The binder covers a mostly helical face of a phosphopantetheine binding protein from Streptomyces, where exposed hydrophobic side chains lie among charged ones. The starting design is a 94-residue minibinder that meets this surface with its first and third helices. Every structure and every effect on binding described here comes from computation, not from experiment.

Target sequence: MTASAPESVLDVISELLVDKFEVPSEEVRGSASMSDLLIDSLMIVEMAIAVHETLGIKVEEEELRAATLAEFAASVGERLADR

Starting binder sequence: SNSSLKELRSLGSKLRKLAARFLRARSGDLSELLAVYDEFKKIAVEVRAQAKALKSIASDDYKEYFDEYLKRLDKQEKKMEKLKKEAEKELKKR

Folding the sequences together gives this model.
Amino acid sequence: MTASAPESVLDVISELLVDKFEVPSEEVRGSASMSDLLIDSLMIVEMAIAVHETLGIKVEEEELRAATLAEFAASVGERLADR
Amino acid sequence: SNSSLKELRSLGSKLRKLAARFLRARSGDLSELLAVYDEFKKIAVEVRAQAKALKSIASDDYKEYFDEYLKRLDKQEKKMEKLKKEAEKELKKR
Repeated sequence: MTASAPESVLDVISELLVDKFEVPSEEVRGSASMSDLLIDSLMIVEMAIAVHETLGIKVEEEELRAATLAEFAASVGERLADR
Repeated sequence: SNSSLKELRSLGSKLRKLAARFLRARSGDLSELLAVYDEFKKIAVEVRAQAKALKSIASDDYKEYFDEYLKRLDKQEKKMEKLKKEAEKELKKR
């Protein structure tokens, strides 16, 4: 039995990190901690804005600070599917 | 609005790079420490102005993000001021 986040959501969030936040692409892995990728508090708020603008999902800072990339993408994907 | 958010991210990136330079300067040259701190403060003024401008035209859904952004910027500026005072004191002992 396999369950996966939508590939497009993971791709979108990964592209935001690389293109808009200049995170090195080699660091953008599903197991990476979002707080490690977005190392200061202003980046975290900027990322929350970027996700909301791009995907229409309101994101809390605590959610970003607490999640790996894969976990965050899955959470966003579930909310998009429930729309 | 897209170009305005891009500008905020660009200014934020510049601020982060100045903060990193500052942290490296704490153990070295007082003149470099003070110059980097002054530039950090100048960029922070621009960041604050841009965040306030974005808030003023933002839909209600987004205003909270900019309030949080401004709060985080205030905290960062206070932290940097504290670190600057500490480093200045240490370097002047020499």

At the outset, binder helix 3 lays F62's neighbors Y65, F66 and Y69, along with position 62 itself, a tyrosine, across the target stretch from L42 to E53. On binder helix 1, R9 lies against target K20 and F21, and R16 pairs with target D40. Mutations are always in the binder, and each variant is compared with its parent, the best design up to that point.

## Variant 1

Carrying S1A/Y65I/E68D, the modelled complex appears far less stable than the parent's. No reliable pose emerges, so the new contacts are unknown. In the parent, binder Y65 rests on target A48, I49 and H52 and hydrogen-bonds to H52 and the V59 backbone. Isoleucine is shorter and cannot make those bonds, which makes it a likelier cause than the changes at binder S1, which only grazes the target, or E68.

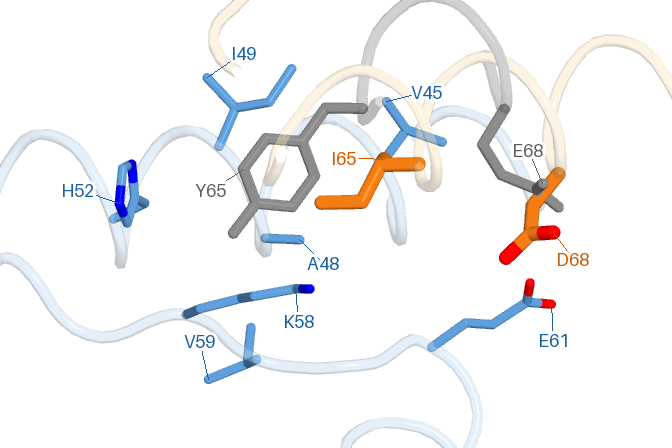
Y65I and E68D near target I49, H52, V59 and E61, with old side chains in gray, new ones in orange and target residues in blue. Throughout, dashed lines are the polar contacts of just the one model drawn; the discussion ignores those that don't recur across predictions.

## Variant 2

Were the binder to take on K17R/Y62F/R72M, the predicted result would be improved binding. Binder F62 gives up tyrosine's hydrogen bonds to the target backbone but packs against I49, H52 and E53. Binder M72 stays on target S41, shedding both a salt bridge to E61 and an approach to the positive R65; relief of that repulsion may help. Binder R17 makes no lasting contact. This variant becomes the parent.

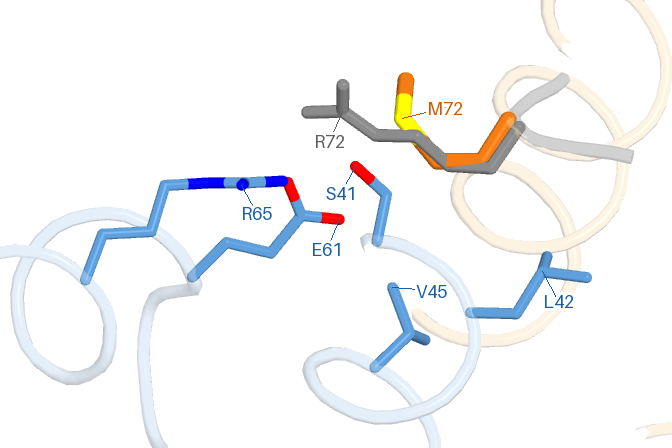
R72M beside target S41, E61 and R65.

## Variant 3

Y65F/Y69Q/M72Q is predicted to be strongly unfavorable, and its pose is uncertain. Phenylalanine lacks the hydroxyl of binder Y65, while glutamine replaces the Y69 ring that covers target L42, V45 and E46. Lost hydrogen bonding and lost packing could both contribute.

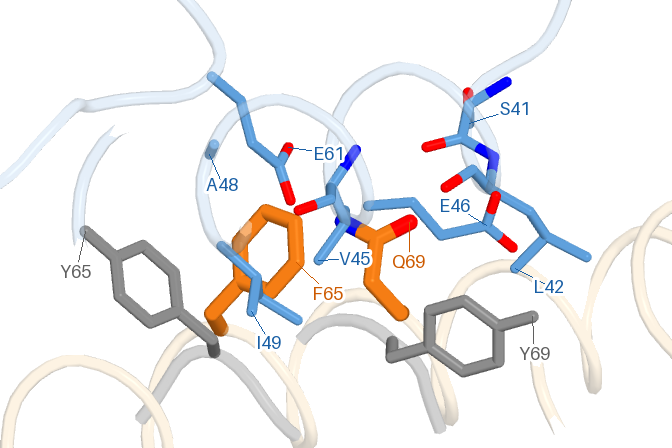
Y65F and Y69Q, laid onto the parent's pose, near target L42, V45, E46 and I49.

## Variant 4

With N2S/R9F/D60K, the modelled complex appears about as stable as the parent's. Binder F9 removes a positive charge beside target K20 and reaches I49 and A50, though it leaves F21. Meanwhile binder K6 comes near target K20, and binder R16 switches its salt bridge from target D40 to E46. Gains and losses may cancel, and the parent stays.

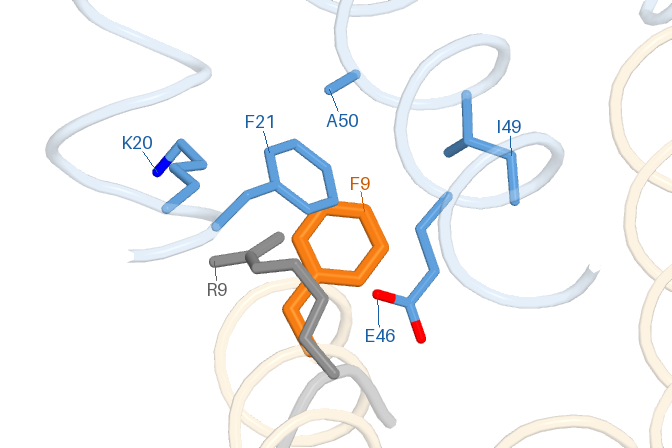
R9F among target K20, F21, E46, I49 and A50.

## Variant 5

Introducing Y65W/Y69V/M72Y would bring a large predicted loss of binding. The binder cannot be placed with confidence. Tryptophan is bulkier than binder Y65, and valine is too short to replace Y69's hydrogen bond to target E46, so either may disturb the fit, as may the new ring at 72.

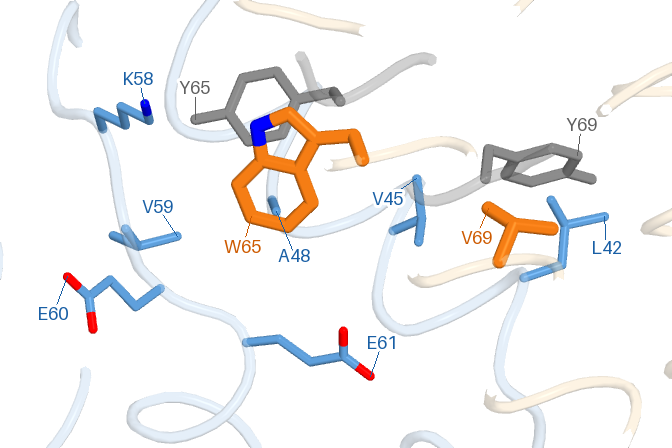
Y65W and Y69V near target L42, V45, A48 and V59.

## Variant 6

D61I/F66M/E68K is computed to be highly unfavorable. The new residues all find target partners: I61 meets H52 and K58, M66 lies on L42 instead of I49, and K68 pairs with E60. However, the pose shifts, pulling binder L5 off target I49 as well. The new contacts apparently do not repay the lost cover of I49.

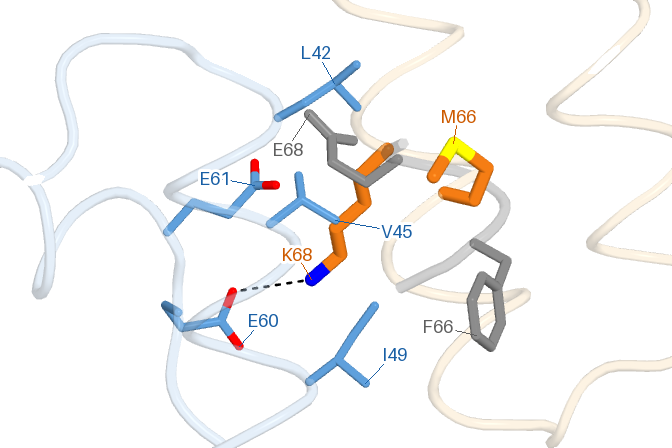
E68K and F66M near target L42, I49, E60 and E61.

## Variant 7

Carrying F62T/E64W/Y69I, the complex appears much less stable in the model. No dependable pose is found. The mutations remove the binder rings lying over target I49 and V45, together with the salt bridge from binder E64 to target K58, and their effects cannot be separated.

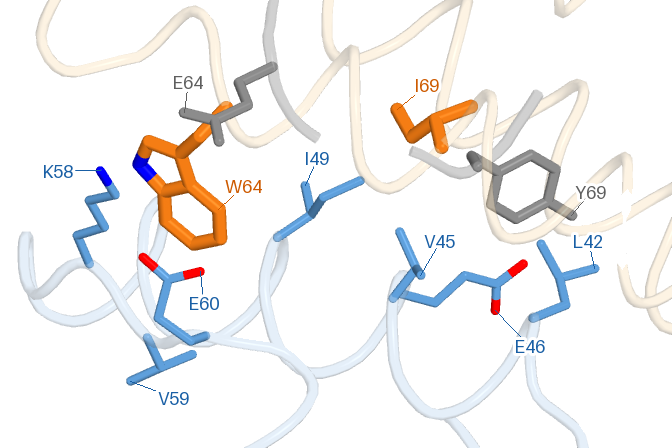
Y69I and E64W near target V45, E46 and K58.

## Variant 8

Were the binder to adopt F62Q/E64Y/M72K, predicted binding would fall sharply. Binder Q62 hydrogen-bonds to target H52 but leaves I49, and binder Y65 loses its own bond to H52. Binder Y64 trades the salt bridge with target K58 for a hydrogen bond to E60. Binder K72 pairs with target E61 but again brings positive charge near R65. The added polar contacts seem a poor exchange.

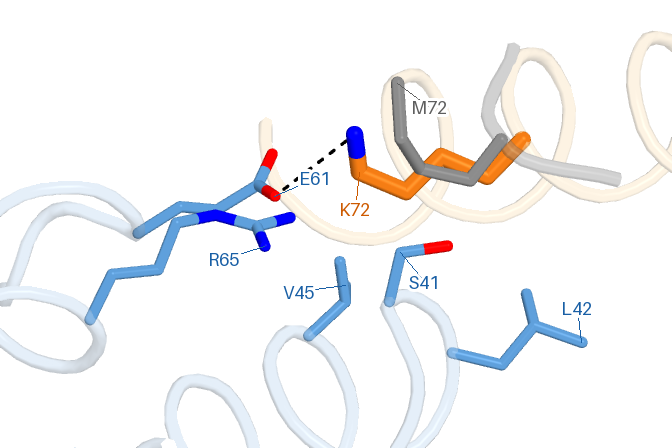
M72K beside target S41, V45, E61 and R65.

## Variant 9

Against this target, R16F/Y65F/M72R is predicted to be very unfavorable. The pose is unresolved. Binder F16 cannot keep arginine's salt bridge to target D40, and position 65 again lacks its hydroxyl. The starting design holds a pose with R72, so that mutation alone is a less likely explanation.

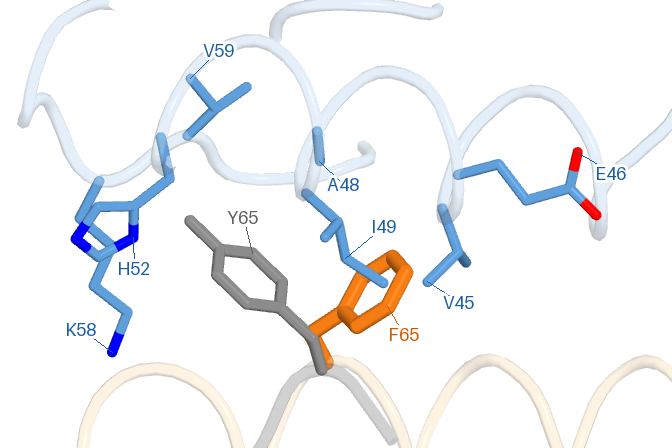
Y65F, laid onto the parent's pose, near target A48, I49, H52 and V59.

## Variant 10

With S13A/E68R/M72L, the modelled complex appears more stable than the parent's. Binder E68 sits near target E61, acid against acid, whereas R68 packs against it and forms a salt bridge. Turning repulsion into attraction is the most plausible source of the gain, since binder L72 keeps the contact with target S41 and A13 has no steady partner. These mutations are carried forward.

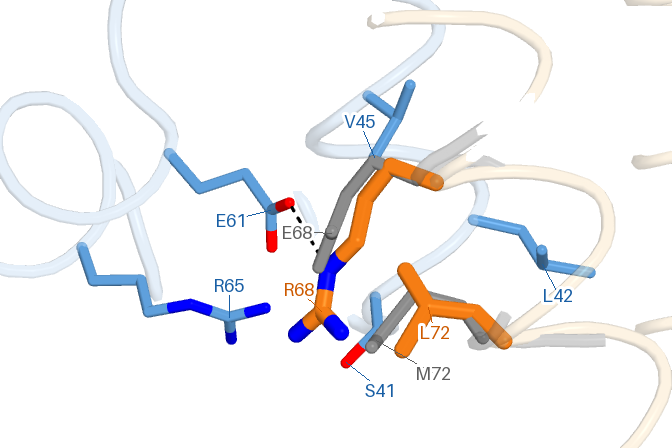
M72L and E68R near target S41, E61 and R65.

## Variant 11

Adding L8F/R9F/L15R would give a predicted improvement in binding. Binder L8 and L15 only brush the target, but F8 packs on E46 and I49, and R15 lies on L42 while pairing with D40 and E46. Binder F9 spreads over target K20, F21, E46, I49 and A50, without arginine's repulsion from K20. Variant 4 also has R9F and shows no net gain, so the accompanying mutations probably matter. This is the new parent.

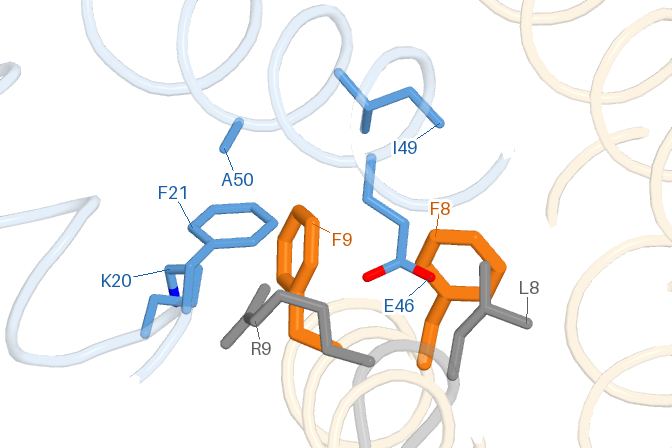
R9F and L8F against target K20, F21, E46, I49 and A50.

## Variant 12

R16K/F66Q/L72I is predicted to be strongly unfavorable. Binder K16 keeps its charge but loses the salt bridge to target E46, bonding to the F21 backbone instead. Binder Q66 hardly reaches target I49, and binder Y65 loses its bond to target H52. Binder I72 keeps leucine's contacts, which points suspicion at the other mutations.

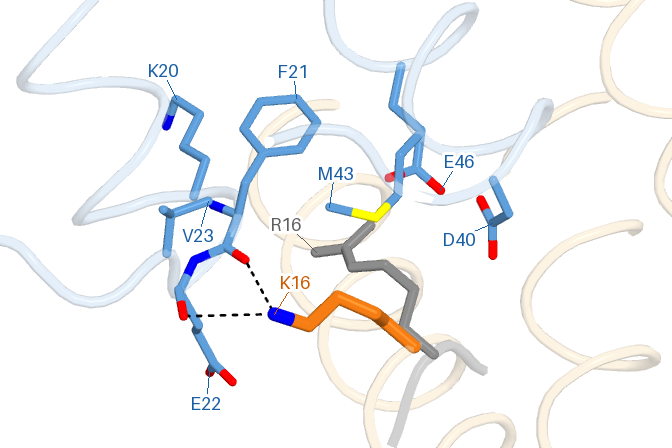
R16K near target F21, D40, M43 and E46.

## Variant 13

Carrying F9Q/Y65W/Q76L, the modelled complex appears far less stable than the parent's. Binder Q9 reduces a broad aromatic contact to a light touch on target A50. Binder W65 spreads toward target E60 and E61 but leaves H52 and makes neither of tyrosine's hydrogen bonds. Binder L76 stays on target L42, so the loss more likely comes from 9 or 65.

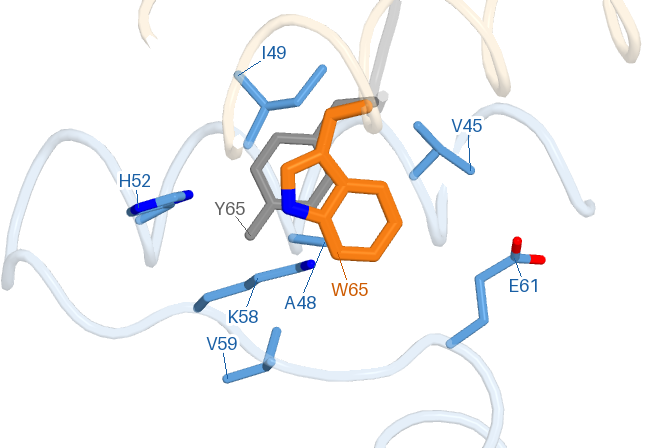
Y65W among target V45, A48, I49, H52 and V59.

## Variant 14

Were the binder to take on F8R/F62H/R68L, a large loss of binding would be expected. Binder R8 pairs with target E53 and H62 hydrogen-bonds to target H52, but both leave I49, as does binder F9. Binder L68 touches target V45 at the cost of the E61 salt bridge, and binder Y65 loses its bond to target H52. Uncovering the hydrophobic I49 probably contributes.

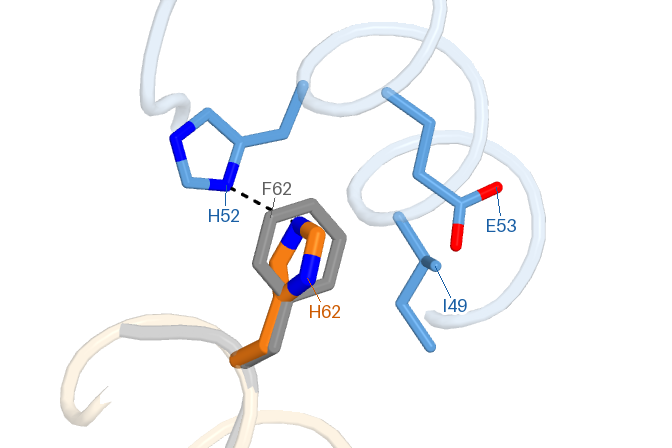
F62H beside target I49, H52 and E53.

## Variant 15

R15F/Y65W/F66V is computed to be highly unfavorable. Binder F15 still lies on target L42 but cannot pair with D40 or E46. Binder W65 packs much as tyrosine does, without its hydrogen bonds, and V66 falls short of target I49. Each mutation removes an interaction, so the cost may be shared.

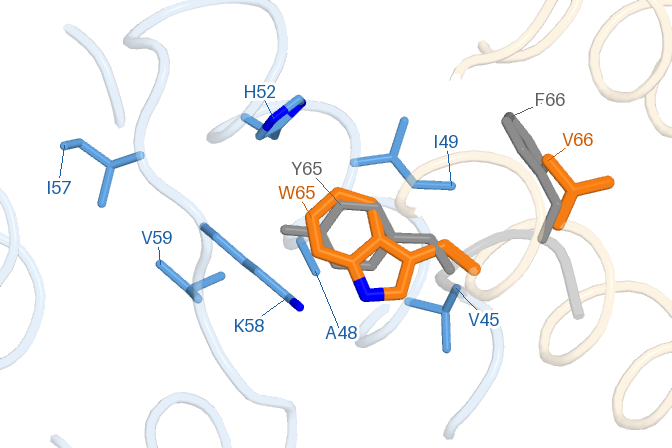
Y65W and F66V near target A48, I49, H52 and K58.

## Variant 16

With R15K/F62V/L72M, the complex appears less stable in the model. Binder K15 makes neither of arginine's salt bridges, suggesting that reach and geometry matter along with charge. Binder V62 retains only target H52, and binder Y65 loses its bond to that histidine. Binder M72 touches target S41 and L42 just as leucine does.

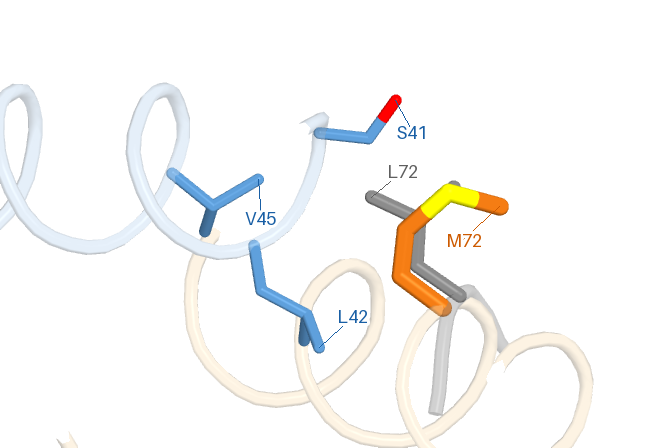
L72M beside target S41, L42 and V45.

## Variant 17

Introducing F62Y/Y65R/F66K would lower predicted binding. Binder R65 keeps a hydrogen bond to the target V59 backbone and lies along V45 and I49, but leaves H52. Binder Y62 and K66 make no lasting contact. Tyrosine at 62 engages the target in the starting design, so its detachment here may reflect the neighboring changes.

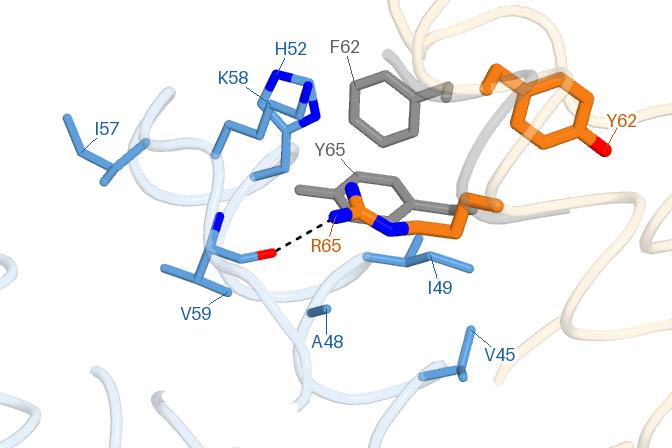
Y65R and F62Y near target V45, I49, H52 and V59.

## Variant 18

N2S/I43V/F66Y is predicted to have essentially no effect. Binder positions 2 and 43 have little or no contact with the target, and Y66 packs on target I49 as phenylalanine does. The site seems to tolerate a hydroxyl when the ring remains. The parent is kept.

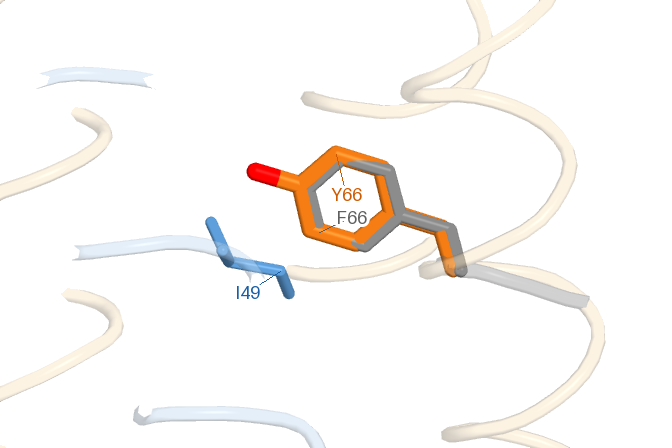
F66Y against target I49.

## Variant 19

Carrying F9Y/R16Y/F66V, the modelled complex appears less stable than the parent's. Binder Y9 keeps target K20 and A50 but loses F21, E46 and I49. Binder Y16 stays on target M43 without the E46 salt bridge, and V66 again misses target I49. Binder F62 and Y65 also loosen their hold on target H52, so the weakening looks widely spread.

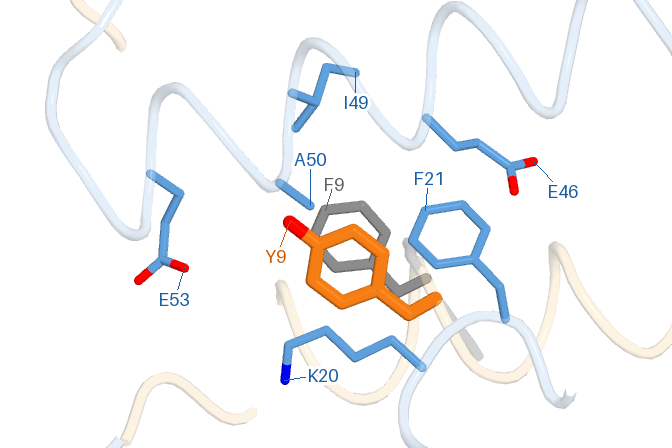
F9Y near target K20, F21, I49 and A50.

## What the target wants

The best design is variant 11, which has a confidently modelled interface and is predicted to bind far better than the starting design. It carries L8F/R9F/S13A/L15R/K17R/Y62F/E68R/R72L.

Final binder sequence: SNSSLKEFFSLGAKRRRLAARFLRARSGDLSELLAVYDEFKKIAVEVRAQAKALKSIASDDFKEYFDRYLKLLDKQEKKMEKLKKEAEKELKKR

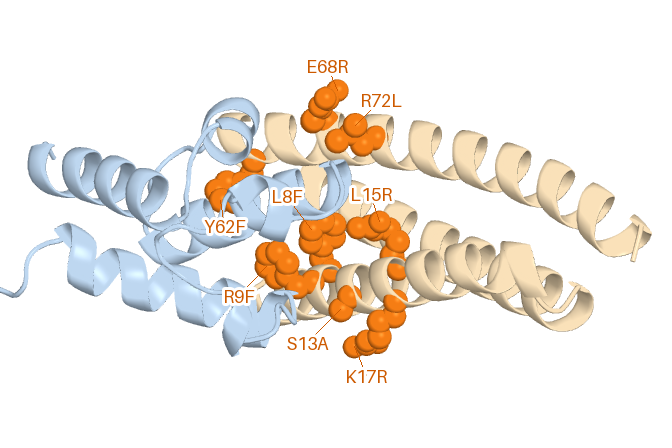
The final complex, with the target in pale blue, the binder in pale orange and the side chains that differ from the start as orange spheres.

The predictions favor aromatic cover around target I49: phenylalanine at binder positions 8, 9 and 62, and phenylalanine or tyrosine at 66. They favor tyrosine at binder 65, bonding to target H52 and the V59 backbone, and at binder 69, covering target L42 and V45 and bonding to E46. Every variant that replaces either tyrosine fares worse, although mutations always come in groups, so each position's role is an inference. Binder L72, L73 and Q76 complete the packing on target L42.

Around this core, the models favor complementary charges: arginine at binder 15 and 16 for the acidic patch of target D40 and E46, arginine at binder 68 for target E61, and an acid at binder 64 for target K58. They argue against shrinking the aromatic side chains or exchanging them for polar ones, assuming that lysine can stand in for arginine, and adding contacts that displace the binder's Y65 hydrogen bond to target H52.